Exploring a nanobody interface with a sigma factor domain protein

The target is an RNA polymerase sigma factor 70 region 4 type 2 domain-containing protein from a Bacillota bacterium.

Target sequence: MKVLKHIKKYVEGELFNYPIYKEALLQIKENTFLQQSANNLVPATKDKVPHPFLDRSTIRMEASISAIEDVLSILPEKYRRLIELRYFRSYKVGQVVDELDICVRNFFNYRDEAISFFAVRFGLI

Starting nanobody, numbered sequentially along the chain: QVQLVESGGGLVQAEGSLRLSCLVSGDDFENSIMGWYRQAPGKQREFVARILVNGLARYADSVRGRFTISKDNSKKTLYLQMGSLQPEDTAVYYCRLLGRVDYWGQGTQVTVSS

The two are predicted to dock like this:
């Protein structure tokens, strides 16, 4: 399936942000937990979830992480490893192709095929 | 399933060093935030160090400059190199893997004598 350039750029942005989103959410959850424990008298109101206290940006990050991880769970290994090395570990293209023992043309073909799975899961196509 | 097995704890004199290891079985090692936490008797479990998916390390202020976290993807092992140990570092140290599911190890005792 052919993916439009602006959709591809959006998906790539989310993939590059995945490690950052995971750290941000971990810090929010740990800060909420520690603050609860320190106060030890956290209100028992059922309207307030001591953990997590979610705003709009947190919900968006969780949705992005969940969608990315859903796709990773069904991707063939060659695509999954490419995504992990290129976007999560920030390997340059040359490093990825050396690690996976593929050529540069196959890297871009596999990258574009993998991106289409993410684009579908994100609802962009 | 992911399992975490810590080792390397023990008794050491103040100003001594230890290296903790956490062997991970399962598939989530490379895409997970991993870290070390510790719990002294009668205290809450506290953050010590973590290594992010991209390889960057974070440290608690109390251990910065003394402890170094690292991981070896080929051995699926997380390390904590602890230097300049003090009696207040005495605790059970836990390995954590935050992947698709949050996993904890059983813990390893570190005791620092004065």
């Amino acid at each position: 399936m052919k993916v439009l350039k602006h959709i591809k750029k959006y998906v790539e942005g989310e993939l590059f942000n995945y490690p950052i989103y995971k750290e941000a959410l971990l810090q929010i959850k740990e800060n909420t937990f520690l603050q609860q424990s320190a106060n030890n008298l956290v209100p028992a109101t059922k309207d307030k979830v001591p953990h997590p206290f979610l705003d709009r940006s947190t919900i968006r990050m969780e949705a992005s992480i969940s969608a990315i991880e859903d796709v990773l769970s069904i991707l063939p290994e060659k695509y999954r490893r490419l995504i992990e090395l290129r976007y999560f570990r920030s390997y340059k293209v040359g490093q990825v192709v050396d690690e996976l023992d593929i050529c540069v043309r196959n890297f871009f073909n596999y990258r574009d095929e993998a991106i289409s799975f993410f684009a579908v899961r994100f609802g962009l196509i | 399933q992911v399992q975490l097995v810590e080792s390397g704890g023990g008794l050491v004199q103040a100003e001594g060093s230890l290296r903790l290891s956490c062997l991970v079985s399962g598939d989530d090692f490379e895409n997970s935030i991993m870290g070390w936490y510790r719990q002294a008797p009668g205290k809450q479990r506290e953050f010590v160090a973590r290594i992010l998916v991209n390889g960057l390390a974070r440290y608690a202020d109390s251990v910065r400059g003394r402890f170094t976290i690292s991981k070896d993807n080929s051995k699926k092992t997380l390390y904590l190199q602890m230097g300049s140990l003090q009696p207040e570092d005495t605790a059970v140290y836990y390995c954590r893997l935050l992947g698709r599911v949050d996993y904890w190890g059983q813990g390893t005792q570190v005791t620092v004598s004065s």

All structures and binding effects here are computed predictions, not experimental measurements.

Problem: What do N54F in the binder's CDR2 loop and G99D in its CDR3 loop do?

Solution: The modelled interaction gets weaker, so the starting design remains the baseline. Binder N54 originally grazes target P19 and F88, and G99 grazes target K22. The mutant cannot be placed reliably, so contacts cannot show whether the added ring or the added charge is responsible.

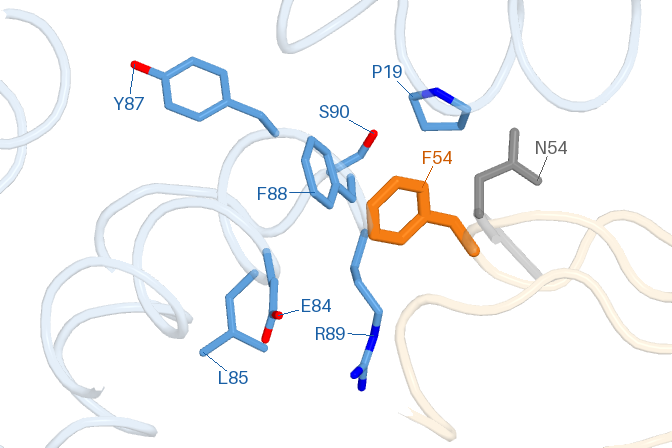
N54F laid onto the earlier pose near target P19, F88 and R89, with the old side chain gray, the new one orange and target residues blue. The close-ups each come from a single predicted structure, whose polar contacts are dashed; some don't hold up in repeat predictions, and the text doesn't count them.

Problem: How does the binder fare with V53L and R58N, both in CDR2?

Solution: Predicted binding weakens, and the baseline stays. Binder V53 rests against target P19 and F88, while R58 forms a salt bridge with target E23. Leucine changes the shape and asparagine removes the charge, but without a dependable pose the cause is unclear.

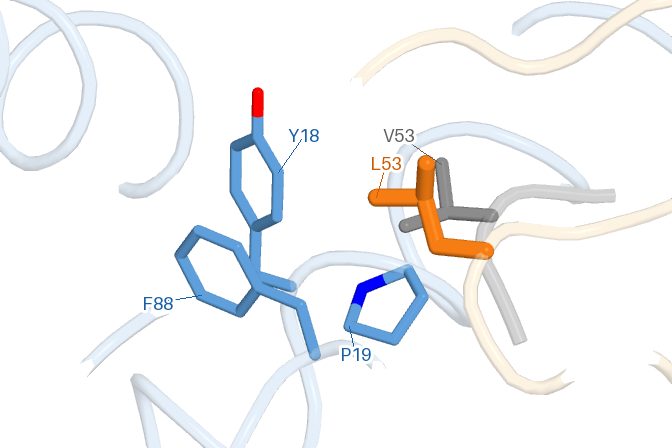
V53L beside target Y18, P19 and F88.

Problem: What about E30S and N31T in the binder's CDR1?

Solution: The modelled interaction gets stronger, and this mutant becomes the baseline. Binder E30 had a salt bridge to target R89 but sat near the similarly negative target E84. Serine gives up that bridge and hydrogen bonds to E84, plausibly relieving repulsion.

Binder N31 also contacted target E84, whereas T31 leans on target F88 and makes a backbone hydrogen bond to K22. Elsewhere, binder R100 gains a salt bridge to target E69. Neither substitution can take the credit alone.

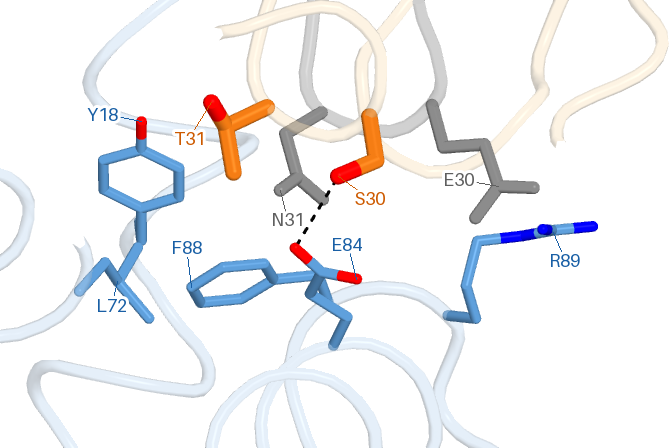
E30S and N31T near target E84, F88 and R89.

Problem: What happens when the binder takes T31F together with R58N?

Solution: Computed binding is about the same, and neither substitution is kept. Binder F31 lies against target L72, E84 and F88, but the hydrogen bonds from binder positions 30 and 31 disappear. N58 loses the salt bridge to target E23. New packing may offset these polar losses.

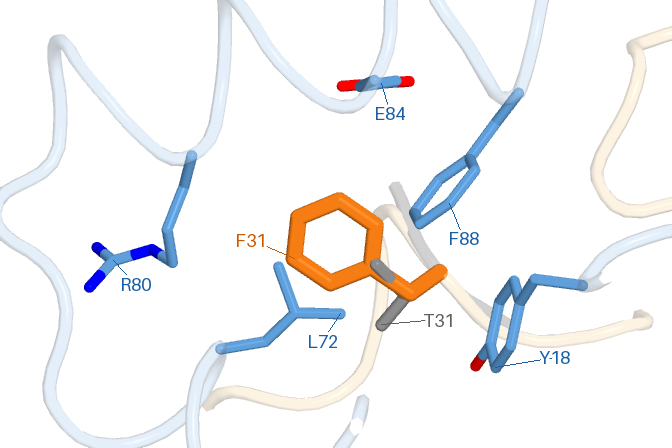
T31F among target Y18, L72, E84 and F88.

Problem: How do binder substitutions L52F and G99M affect things?

Solution: The modelled interaction becomes much weaker. In the baseline, which stays, binder L52 sits against target E23 and G99 lies at the edge of target K22. Both replacements add bulk, so crowding is possible, though the mutant has no reliable pose to confirm it.

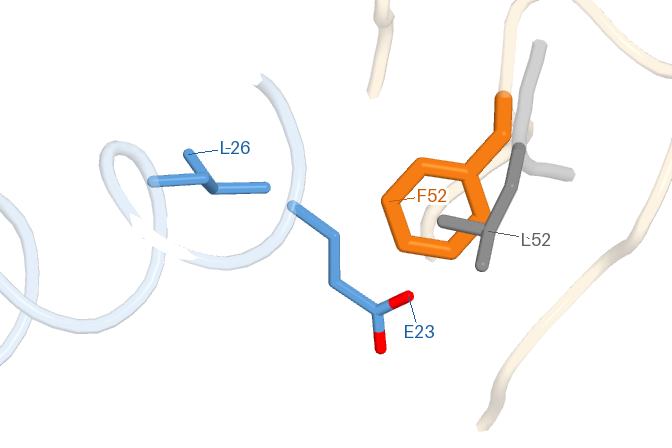
L52F beside target E23 and L26.

Problem: What does the binder's V53I do on its own?

Solution: It weakens the predicted interaction, so valine stays. Isoleucine keeps the contacts with target P19 and F88 and adds Y18 and K22, while binder N54 loses its packing against target P19. The contacts do not readily explain the decline, but they show that touching more of the target need not help.

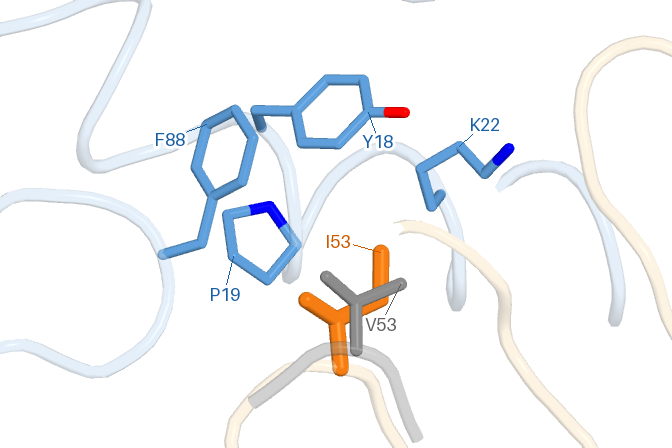
V53I among target Y18, P19, K22 and F88.

Problem: What comes of pairing T31P with R58K in the binder?

Solution: The modelled interaction gets much stronger, and both substitutions enter the baseline. The pose shifts, with binder P31 nestling against target Y18, L72 and F88. Binder K58 preserves the salt bridge to target E23 and also presses against it.

Target K22 now forms its hydrogen bond with the backbone of binder G99 instead of position 31. Binder Y37 gains packing against target E30, while binder S30 loses its bond to target E84. Proline's rigid, nonpolar ring plausibly suits the hydrophobic patch, although its effect is not separated from lysine's.

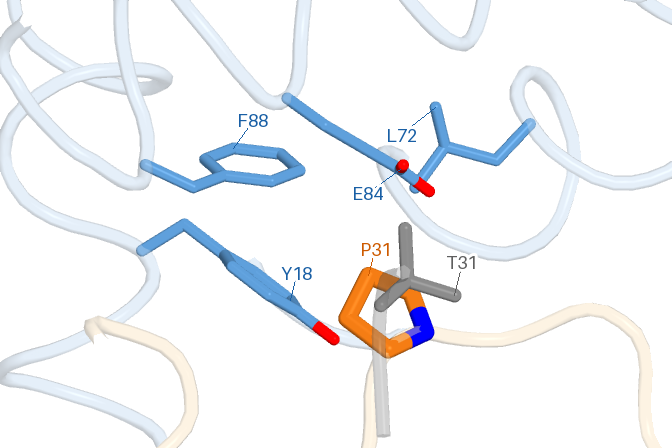
T31P among target Y18, L72, E84 and F88.

Problem: What is the effect of V101G in the binder's CDR3?

Solution: Predicted binding strengthens, and G101 is carried forward. Neither valine nor glycine holds a lasting target contact here, but the neighbours gain some. Binder L98 reaches target K22, R100 hydrogen bonds to target S73, and D102 forms a salt bridge with target K29. Glycine's backbone freedom may let the loop settle more closely.

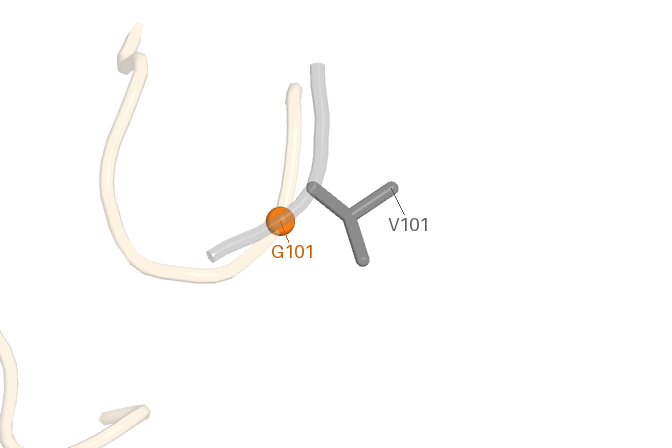
V101G, with no target residue close enough to be drawn.

Problem: How does a mutant carrying binder substitutions D28S and L52T compare?

Solution: The modelled interaction is essentially unchanged, and the baseline stands. Binder position 28 makes no persistent contact either way, and the shorter T52 only brushes target E23. Binder R50 switches its salt bridge from target E30 to E23, perhaps compensating for packing lost at binder S30, I33 and position 52.

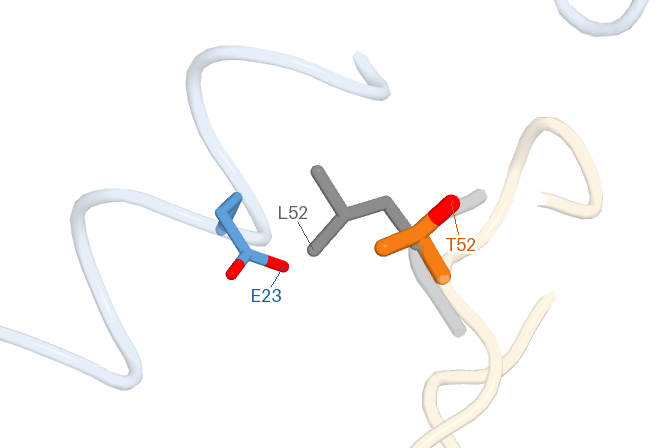
L52T beside target E23.

Problem: What if the binder carries I33V and V53Y?

Solution: Computed binding is far weaker, and the pair is dropped. Binder I33 normally lies across target K22, E23 and L26, and V53 fits against target Y18, P19, K22 and F88. Trimming one or enlarging the other could spoil the fit, but the mutant's placement is too uncertain to tell.

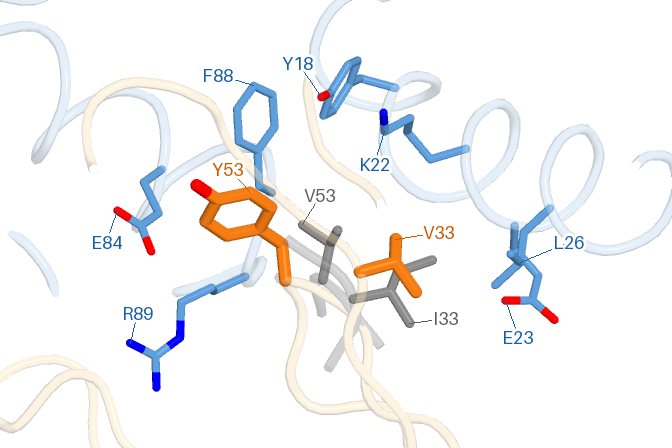
I33V and V53Y near target Y18, K22, E23, L26 and F88.

Problem: What follows from N54L and L98K in the binder?

Solution: The modelled interaction weakens sharply, leaving the baseline in place. Binder N54 only skims target P19, F88 and R89, whereas L98 rests on target K22 and L26. Lysine would put a positive charge near target K22 and might be repelled, though no trustworthy pose emerges and N54L may contribute.

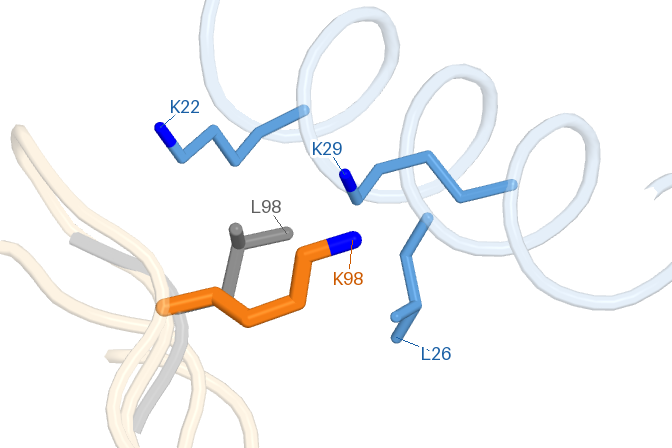
L98K laid onto the earlier pose near target K22, L26 and K29.

Problem: How does the binder respond to R50Q and R96K?

Solution: Its predicted interaction gets much weaker, so the arginines stay. They form salt bridges with target E30, and binder R50 also lies against target L26. Glutamine lacks the charge, while lysine has less reach and a different hydrogen-bonding geometry. The grip on target E30 may suffer, but the mutant cannot be positioned with confidence.

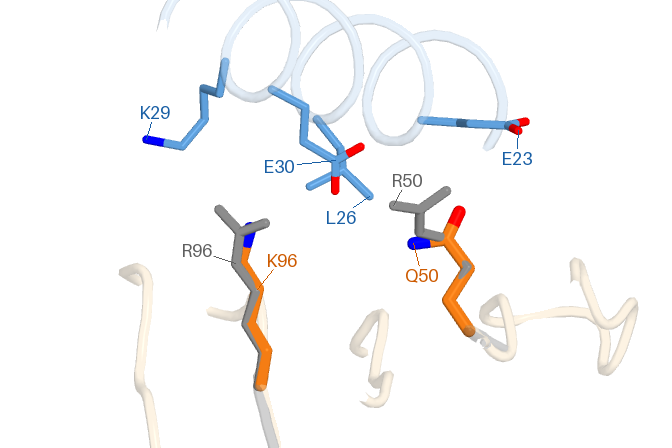
R50Q and R96K laid onto the earlier pose near target E23, L26, K29 and E30.

Problem: What does I33D alone do in the binder's CDR1?

Solution: It greatly weakens the modelled interaction and is not kept. Isoleucine offers a nonpolar surface to target K22, E23 and L26, whereas the aspartate mutant finds no convincing pose. Losing that surface and placing a negative charge beside target E23 are likely causes.

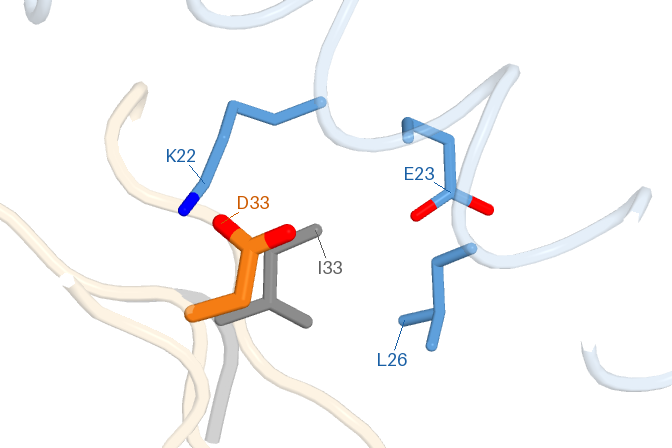
I33D beside target K22, E23 and L26.

Problem: And what about L52Q alone in the binder's CDR2?

Solution: Predicted binding holds roughly steady, and leucine stays. Glutamine still lies against target E23 and adds a hydrogen bond to it, while binder R50 replaces K58 as that residue's salt-bridge partner. Binder I33 and L98 lose some packing, so gains and losses appear to balance.

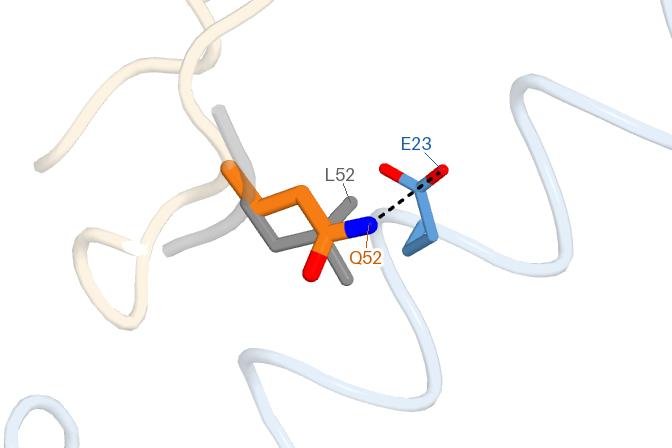
L52Q beside target E23.

Problem: Where do L56G and K58N leave the binder?

Solution: The modelled interaction is about as strong as before, and the baseline is retained. Binder position 56 has no lasting target contact with either residue. N58 gives up the salt bridge to target E23, suggesting that this bridge is dispensable here.

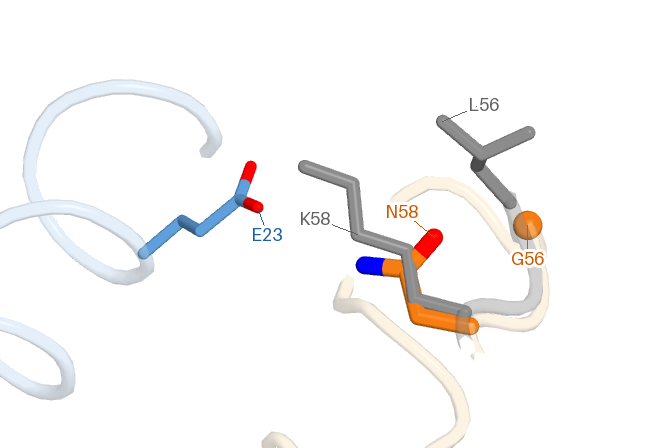
L56G and K58N shown with target E23.

Problem: What happens with binder substitutions M34L and K58T?

Solution: The computed interaction gets weaker, and neither is adopted. Binder T58 loses hold of target E23, while position 34 has no stable contact before or after. Binder I33, L98 and D102 also lose contacts with target E23, K22 and K29, respectively. Since K58N was tolerated, these wider changes may matter more than the missing charge.

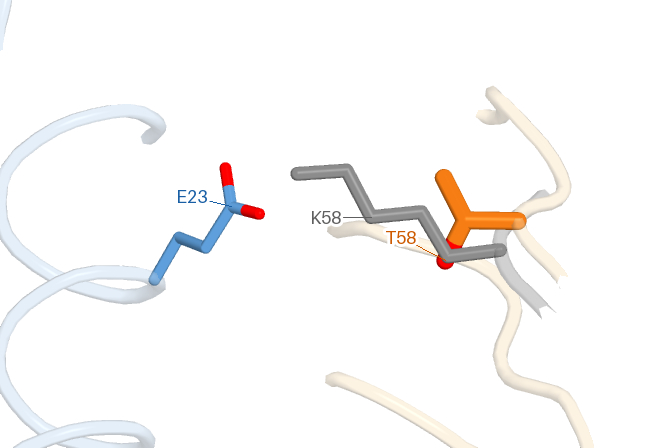
K58T beside target E23.

Problem: How do R50M and N54W in the binder's CDR2 play out?

Solution: Modelled binding becomes far weaker, and the baseline holds. Methionine cannot reproduce binder R50's salt bridge to target E30, and tryptophan adds a large ring where N54 lightly touched target P19, F88 and R89. With no reliable pose, either could be responsible.

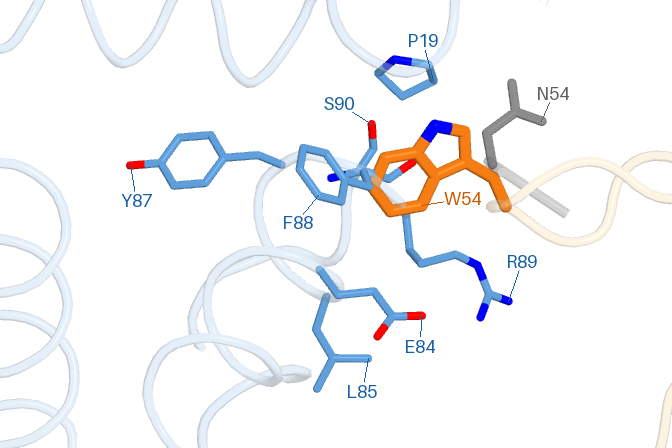
N54W laid onto the earlier pose near target P19, F88 and R89.

The best design overall carries E30S, N31P, R58K and V101G. It has a confidently modelled interface and a much stronger predicted interaction than the starting nanobody.

Final sequence: QVQLVESGGGLVQAEGSLRLSCLVSGDDFSPSIMGWYRQAPGKQREFVARILVNGLAKYADSVRGRFTISKDNSKKTLYLQMGSLQPEDTAVYYCRLLGRGDYWGQGTQVTVSS

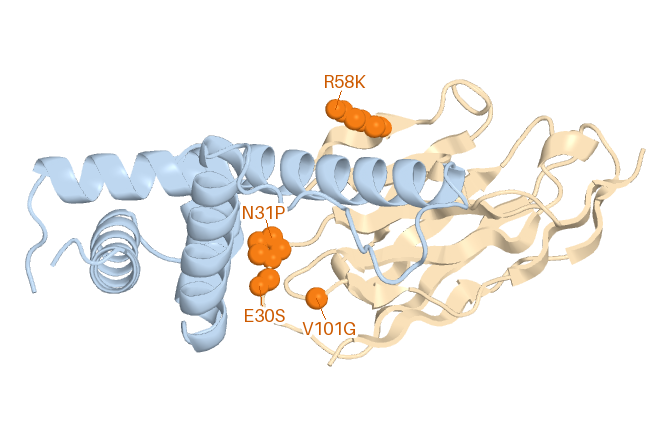
The final complex, with the target pale blue, the binder pale orange and side chains that differ from the start as orange spheres.

Against this target, the predictions favor nonpolar side chains of modest size at the main packing sites. Binder P31 and V53 cover the patch around target Y18 and F88, while binder I33 and L98 cover target K22 and L26. Around them, the favored design supplies complementary polar groups: binder Y37, R50 and R96 meet target E30, binder R100 meets target D70 and S73, and binder D102 meets target K29. It also has a small, neutral residue at binder position 30 and glycine at 101.

Binder positions 52 and 58 tolerate some polar replacements. The predictions argue directly against aspartate at binder position 33 and isoleucine at 53. Paired substitutions suggest, less certainly, avoiding extra bulk at binder positions 52 to 54 and 99, a positive charge at 98, and replacement of the arginines that face target E30.